Mutating a nanobody against a formylmethanofuran dehydrogenase subunit E domain

The nanobody covered a surface of helices and loops, with a little strand, on a formylmethanofuran dehydrogenase subunit E domain-containing protein from Sutterellaceae. Every structure and every effect on binding described here was computed, and none was measured.

Target sequence, possibly one domain of the protein: MTNAEEIRVTENGGKTITVITLNDCETYHGLKRCGGLALCFRMMKYALDRLVPEGEVAQRKLITLKTAFPGPGITDSAELIGRCVTRNRFMALPSEDICAPECIFGKLYFEIGYGNKVMKLTAVDGIVSPDFLAAGRKFYTGTANEKETETWIDFKGRLYDAVLSSNIENLFKIEY

Starting nanobody: EVQLVESGGGLVQAGGSLRLSCVASGITYGLLAMAWYRQPPGNERDWVATIMGGITRYADSVKGRFTVSRDNAKNTLYLQMNSLEPEDTATYYCWDYINAIWGQGTLVTVSS

A model of the two together, with the target as the first chain:
């Protein structure tokens, strides 16, 4: 898997094809090398390659994401790929009954839909460390100093690199 | 239950300013990641601005004119809108990333 991966979507039956890359998600989000961006992009690519019928371009309106982890990187990537936020195809799941690893914004569990088909992705244990969680908490609550902010950026970059260098099947338990 | 309520919309002349507020209730840990969107009449909802951690981002069409900020003590998100143009006419919505919820919206009308 390379950083040159593309997600191709259409809103008009294939007359116009929108091509979305991870770099496009980074530009939209305004931060580069964020693990959540890489996770969402790669999960979406993996799911759409398997859920969209062979020979078809993904119809944007059929793409949905439900998750117990609605972090900003996940959400912004889903919005860019599927307009999931602005078209009400994004849903936060209650996390209390979900068996998945804890992270900053909830549990790392995802349901990617295409029409009536759904792929469930549950992150493997240990995908993020306790130190990753502590650094992220400081950043998002606004209590991180400059050095602690650099630490968080480094953690996000390492997760980003790990996600790009791994097969999705090694990062998630997948059911569909 | 988290709820978001926007206010501060109204009619303003081009070149004028408004400040929108979004008050959140039911939040226990503050406004970690929030955004403003807008829906022009007869059009799709568009992203305007995001604030998360110490970082702010803006759509190109509003960059330099709009400022997003928050006051976690009051659980309130703000959008300061300066140098308003008729194209800024829209219903403005706040969005809470963490809870994946919208506010009810507040209408801004910019007359020429």
């Amino acid at each position: 898997m390379t950083n040159a991966e593309e997600i191709r979507v259409t809103e008009n039956g294939g007359k116009t094809i929108t091509v979305i890359t991870l770099n496009d998600c980074e530009t939209y989000h305004g931060l580069k090398r964020c693990g959540g961006l890489a996770l969402c992009f790669r999960m979406m690519k993996y799911a759409l390659d398997r859920l969209v019928p062979e020979g078809e371009v993904a119809q944007r309106k059929l793409i949905t994401l439900k998750t117990a982890f609605p972090g900003p990187g996940i959400t912004d990537s889903a919005e860019l790929i599927g307009r999931c936020v602005t078209r009400n195809r994004f849903m936060a799941l209650p996390s209390e009954d979900i068996c998945a690893p804890e992270c900053i914004f909830g549990k790392l569990y995802f349901e990617i839909g295409y029409g009536n088909k759904v792929m469930k992705l549950t992150a493997v244990d240990g995908i993020v460390s306790p130190d990753f969680l502590a650094a992220g908490r400081k950043f998002y609550t606004g209590t991180a100093n400059e050095k602690e902010t650099e630490t968080w950026i480094d953690f996000k970059g390492r997760l980003y690199d790990a996600v790009l260098s791994s097969n999705i099947e090694n990062l998630f338990k997948i059911e569909y | 239950e988290v709820q978001l309520v926007e206010s501060g919309g109204g009619l303003v002349q081009a070149g004028g300013s408004l400040r929108l507020s979004c008050v959140a209730s039911g939040i226990t840990y503050g406004l970690l990641a929030m955004a403003w969107y807008r829906q022009p009449p007869g059009n799709e909802r568009d992203w305007v601005a995001t604030i998360m951690g110490g970082i702010t981002r803006y759509a190109d069409s509003v960059k330099g004119r709009f400022t997003v900020s928050r006051d976690n003590a009051k659980n309130t998100l703000y959008l300061q809108m300066n140098s308003l143009e008729p194209e800024d006419t829209a219903t403005y919505y706040c969005w809470d990333y963490i809870n994946a919820i919208w506010g009810q919206g507040t209408l801004v009308t910019v007359s020429s």

Residues are numbered sequentially along each chain, without an antibody numbering scheme. In the starting model, CDR2 lay against the target's His29 to Leu31 and, with CDR1, its Phe139 to Thr141. CDR3 covered target residues including Pro72, Thr75, Asp76, Phe90 and Phe105, while the framework met Tyr28 and Val85 to Arg87. All mutations were in the nanobody. Each mutant was built on and compared with the baseline, the best design up to that point.

1. The first mutant combined p.Ile55Val in CDR2 with p.Trp95Ser in CDR3. Ile55 had rested on the target's Leu31 and Phe139, and Trp95 on its Thr75, Val85 and Phe90. The pair was less likely to bind, by the model, and was dropped. No reliable complex emerged. Both mutations removed nonpolar surface, so lost packing was a plausible cause, though neither could be blamed individually.

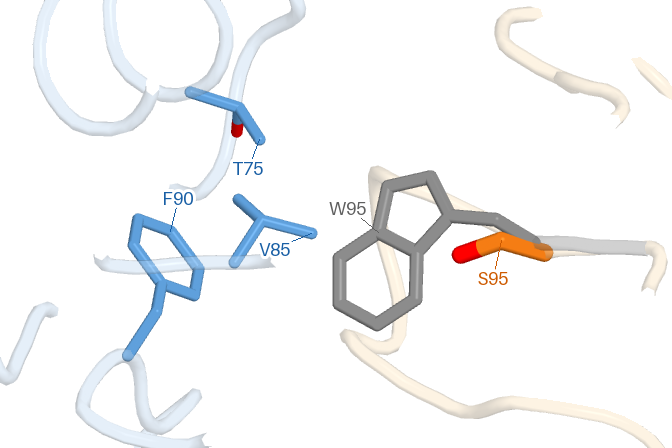
The p.Trp95Ser mutation is overlaid on the earlier pose near Thr75, Val85 and Phe90, with the old side chain gray, the new one orange and target residues blue. Throughout, dashed lines are the polar contacts of just the one model drawn; only those that persist from model to model count as bonds in the text.

2. Next came p.Tyr29Asp in CDR1 and p.Gly54Ser in CDR2, at positions with no consistent contact with the target. This mutant was expected to be a stronger binder and became the baseline. Asp29 still made no lasting contact, and Ser54 only grazed the target's Phe139 and Thr149. Framework Arg45 and Trp47 lost their packing on target Thr86 and Tyr28, respectively. These contacts did not explain the gain or show which mutation produced it.

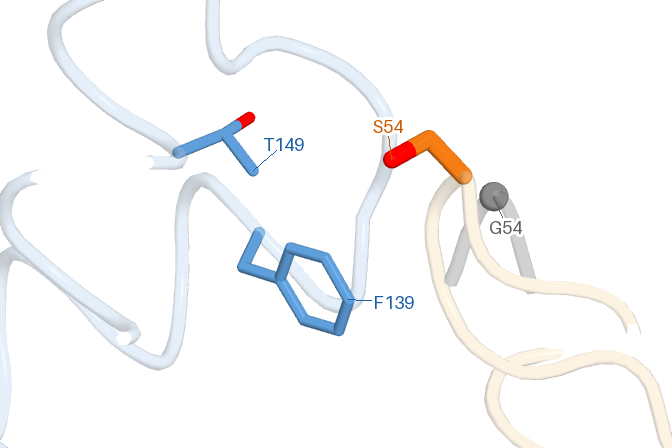
The p.Gly54Ser mutation is shown with target Phe139 and Thr149.

3. The mutation p.Tyr97Phe removed the hydroxyl from a CDR3 residue that lay against the target's Pro72, Thr75 and Asp76 and hydrogen-bonded to Asp76. The model made this mutant far less likely to bind, and Tyr97 stayed. The nanobody could no longer be placed with confidence. Since the ring was preserved, the result suggested that the target's carboxylate needed a polar partner here.

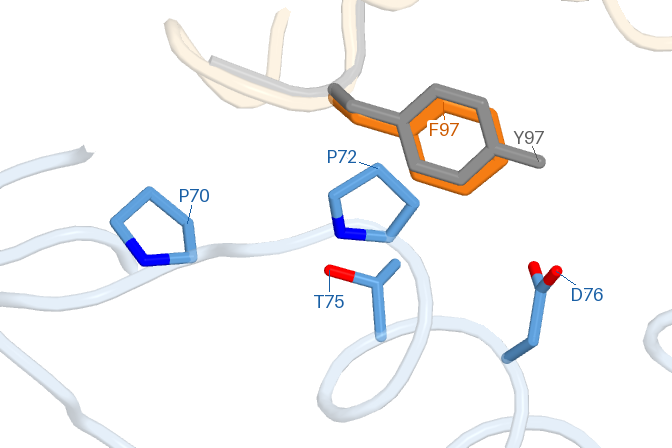
The p.Tyr97Phe mutation is superimposed on the earlier pose beside target Pro70, Pro72, Thr75 and Asp76.

4. In CDR1, p.Leu32Val shortened a residue that sat against the target's Phe105 and Thr141, while in CDR2, p.Gly53Arg replaced one that just brushed its Phe139 and Tyr140. A much weaker binder was expected, and neither mutation was kept. The binding mode was uncertain. Arginine may have been too bulky, or valine too short, and this mutant could not separate the two.

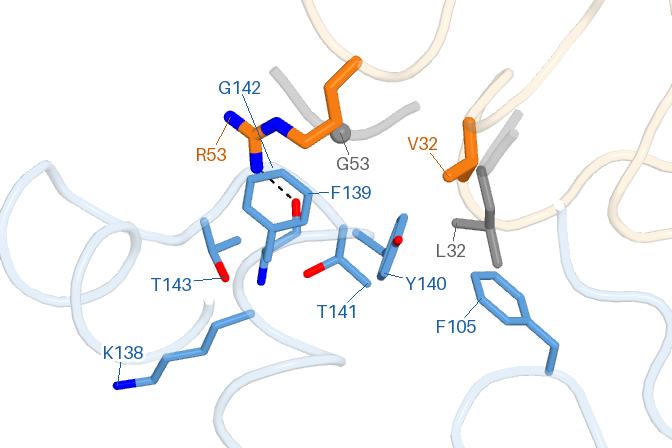
The p.Gly53Arg and p.Leu32Val mutations appear with target Phe105 and Lys138 to Thr143.

5. With p.Tyr97Gly, CDR3 gave up the whole side chain that met the target's Pro72, Thr75 and Asp76. Binding became far less likely, by the model, and the baseline stood. There was no trustworthy complex to inspect. Glycine offered neither packing nor a side-chain hydrogen bond, and may also have loosened the loop.

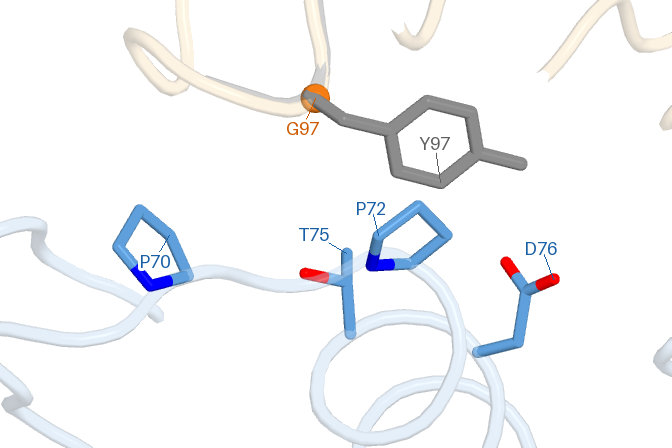
The p.Tyr97Gly mutation is laid over the earlier pose, with target Pro70, Pro72, Thr75 and Asp76.

6. Met52 in CDR2, which touched the target's His29, Leu31, Pro72 and Tyr140, was replaced in p.Met52Pro. This mutant was expected to bind far more weakly and was discarded. The model found no convincing placement. Proline has little reach, restricts the backbone and lacks an amide hydrogen, any of which could have disturbed the fit of CDR2.

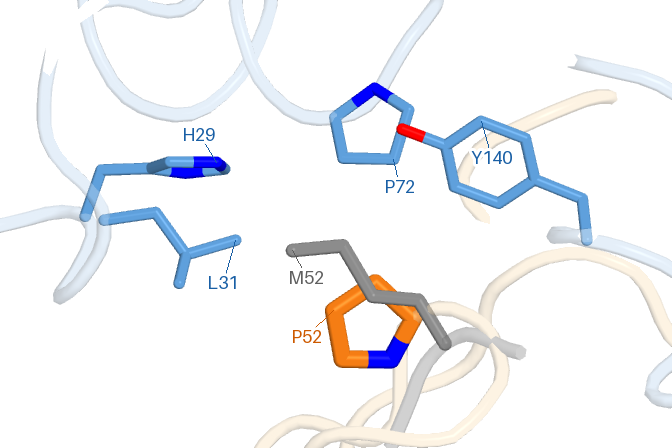
The p.Met52Pro mutation is drawn among target His29, Leu31, Pro72 and Tyr140.

7. The mutation p.Tyr97Lys put a flexible, positive side chain where tyrosine had met the target's Pro72, Thr75 and Asp76. By the model it was less likely to bind, so tyrosine remained. Lys97 did contact Pro72 and formed a salt bridge with Asp76, but packing on Thr75 disappeared, as did that of the nanobody's Met52 on target Leu31. The setback was smaller than with phenylalanine or glycine, probably because Asp76 still had a partner, though charge apparently could not replace the ring's fit.

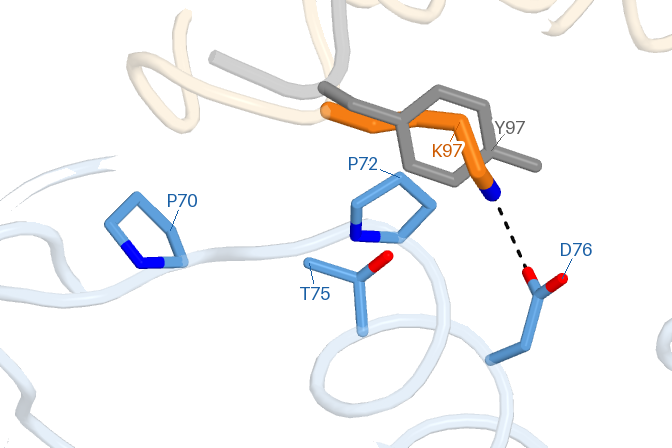
The p.Tyr97Lys mutation is shown against target Pro70, Pro72, Thr75 and Asp76.

8. On its own, p.Gly53Phe added a ring where the CDR2 glycine lightly touched the target's Phe139 and Tyr140. The mutant was expected to be a far weaker binder and was set aside. No well-defined complex was obtained. Nearby aromatics did not seem to make this a pocket: there may have been no room, or the loop may have needed a backbone conformation that favors glycine.

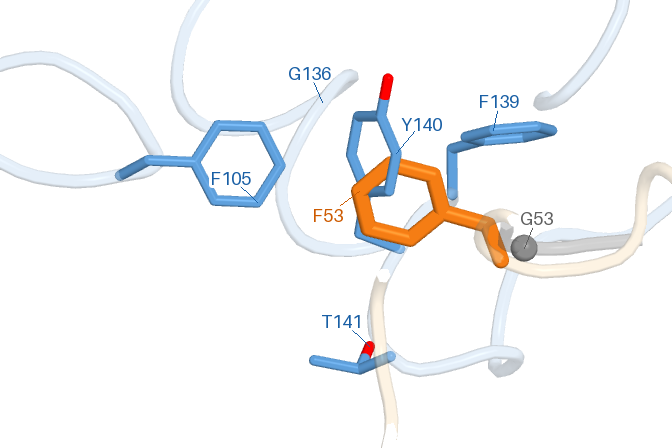
The p.Gly53Phe mutation is overlaid on the earlier pose near target Phe105, Gly136, Phe139, Tyr140 and Thr141.

9. An aliphatic side chain, introduced by p.Tyr97Leu, replaced the CDR3 tyrosine facing the target's Pro72, Thr75 and Asp76. The model judged binding much less likely, and the baseline was unchanged. Again the placement was unreliable. Leucine, like phenylalanine, could not hydrogen-bond to Asp76 through its side chain, so hydrophobic bulk alone seemed insufficient.

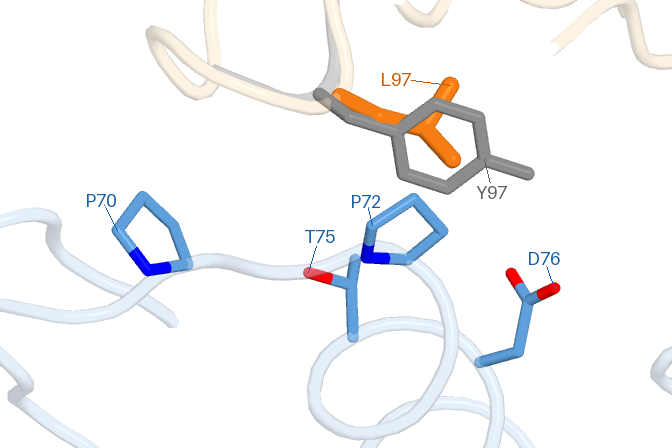
The p.Tyr97Leu mutation is set on the earlier pose alongside target Pro70, Pro72, Thr75 and Asp76.

10. The mutation p.Arg57Tyr altered a CDR2 residue that lay along the target's His29, Gly30 and Leu31, hydrogen-bonded to the His29 backbone and formed a salt bridge with Asp76. The expectation was a much weaker binder, and Arg57 was retained. The model did not settle on a complex. Tyrosine lacked the charge and multiple donors that presumably let arginine hold the backbone and the carboxylate at once.

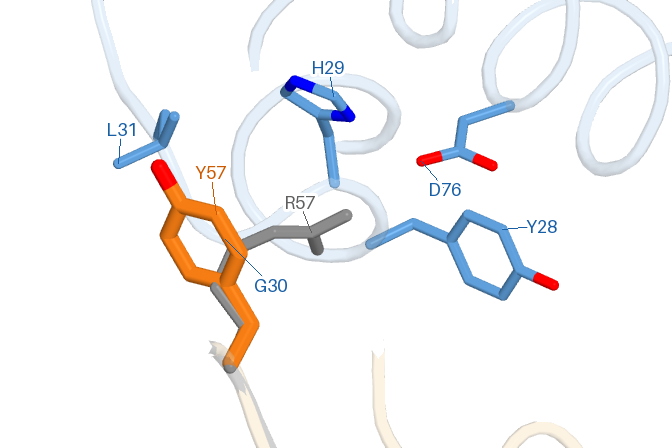
The p.Arg57Tyr mutation is superimposed on the earlier pose beside target Tyr28 to Leu31 and Asp76.

11. Neighboring CDR1 residues changed together in p.Leu32His and p.Ala33Gly. Leu32 had contacted the target's Phe105 and Thr141, and Ala33 had skimmed its Pro72. This mutant was less likely to bind, by the model, and went no further. Neither new residue held a consistent contact, and the nanobody's Met52 lost target Leu31. Reduced nonpolar packing by CDR1 was a likely reason, with each mutation's share unknown.

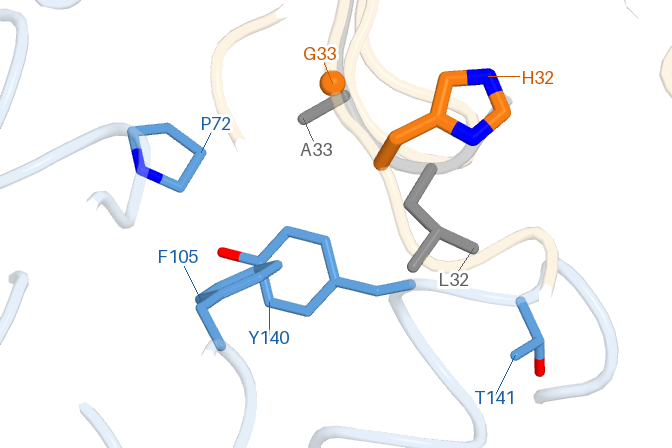
The p.Leu32His and p.Ala33Gly mutations are shown with target Pro72, Phe105, Tyr140 and Thr141.

12. The pair p.Gly53Thr and p.Ser54Ile brought β-branched residues into CDR2. Gly53 had made glancing contact with the target's Phe139 and Tyr140, and Ser54 with its Phe139 and Thr149. Expected to be a far weaker binder, the mutant was rejected. Its orientation on the target was unresolved. Crowding or backbone strain would fit the other replacements of Gly53, but Ile54 could also have contributed.

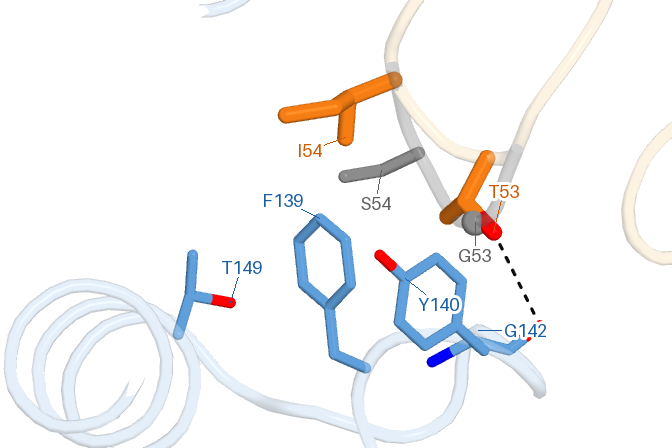
The p.Gly53Thr and p.Ser54Ile mutations appear near target Phe139, Tyr140, Gly142 and Thr149.

13. The mutation p.Met52Glu placed a carboxylate in CDR2, where methionine had touched the target's His29, Leu31, Pro72 and Tyr140. The model made this mutant far more likely to bind, and it became the baseline. Glu52 left His29 and Leu31, packed against Pro72, Phe139 and Tyr140, and hydrogen-bonded to Tyr140. Elsewhere in the nanobody, Arg57 gained another hydrogen bond to target His29, and Arg45 returned to target Thr86. Unlike proline, glutamate kept much of methionine's reach, and its polar tip probably helped fix CDR2 in place.

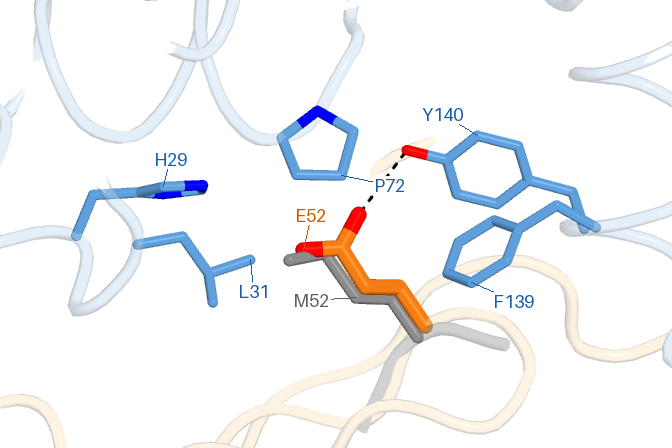
The p.Met52Glu mutation is drawn with target His29, Leu31, Pro72, Phe139 and Tyr140.

14. This mutant carried p.Leu32Ile in CDR1 and p.Arg57Leu in CDR2. Leu32 by then only brushed the target's Tyr140 and Thr141, whereas Arg57 lay along its His29 to Leu31, with hydrogen bonds to His29 and a salt bridge to Asp76. A much weaker binder was expected, so both mutations were dropped. Ile32 packed on target Phe105 and Tyr140, and Leu57 kept Gly30 and Leu31 but none of the polar contacts. Their loss was the likelier cause, given the result with p.Arg57Tyr, although p.Leu32Ile was never tested alone.

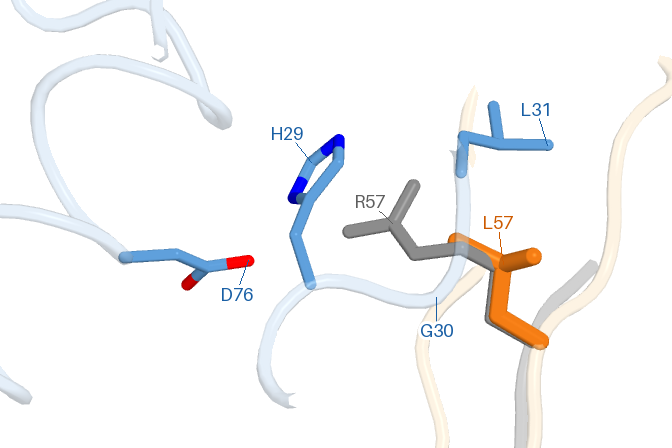
The p.Arg57Leu mutation is shown beside target His29, Gly30, Leu31 and Asp76.

15. In CDR3, p.Ile98Lys replaced a residue that rested on the target's Phe105. The mutant was more likely to bind, by the model, and was carried forward. Lys98 kept that packing and added a hydrogen bond to the Phe105 backbone, while the nanobody's Ala33 also came against Phe105. Lysine probably suited this loop because its methylene chain could pack while its amine reached a carbonyl.

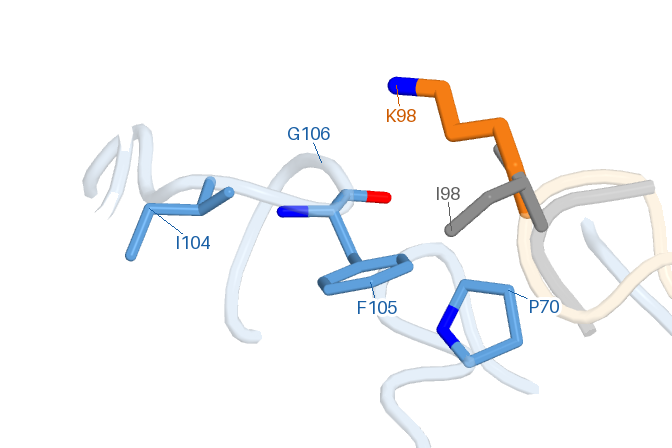
The p.Ile98Lys mutation is pictured with target Pro70, Ile104, Phe105 and Gly106.

The best design carried p.Tyr29Asp, p.Met52Glu, p.Gly54Ser and p.Ile98Lys. It was expected to be a far stronger binder than the starting nanobody, and its interface was predicted with confidence.

Final nanobody: EVQLVESGGGLVQAGGSLRLSCVASGITDGLLAMAWYRQPPGNERDWVATIEGSITRYADSVKGRFTVSRDNAKNTLYLQMNSLEPEDTATYYCWDYKNAIWGQGTLVTVSS

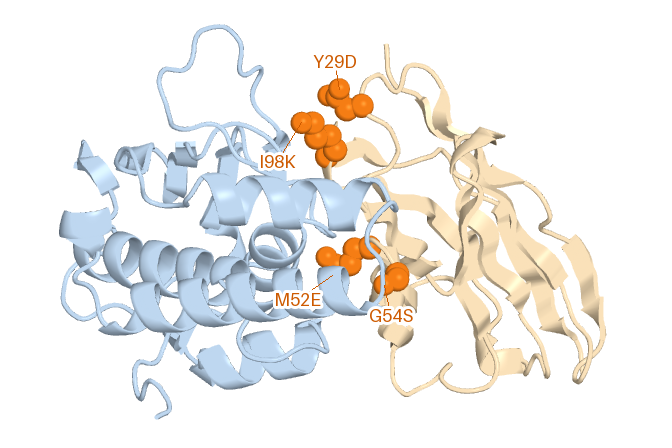
The whole final complex is shown with the target pale blue, the nanobody pale orange and the side chains that differ from the start as orange spheres.

The predictions favored side chains that both packed and made a polar contact. The target's Asp76 was best served by Tyr97, whose ring lay on target Pro72 and Thr75, and by Arg57, which also held target His29. A carboxylate at nanobody position 52 suited target Tyr140, and a long donor at 98 suited target Phe105 and its backbone.

Around these, the model retained nonpolar packing from Leu32 and Ala33 on target Phe105, Ile55 on target Leu31, Phe139 and Ile153, and Trp95 on target Thr75, Val85 and Phe90, although those positions were only mutated in pairs. Framework contacts, including the salt bridge from Glu44 to target Arg87, were never probed by mutation. The predictions argued against proline at nanobody position 52, bulk in place of Gly53, and any replacement at 57 or 97 that gave up the polar link to the target's Asp76.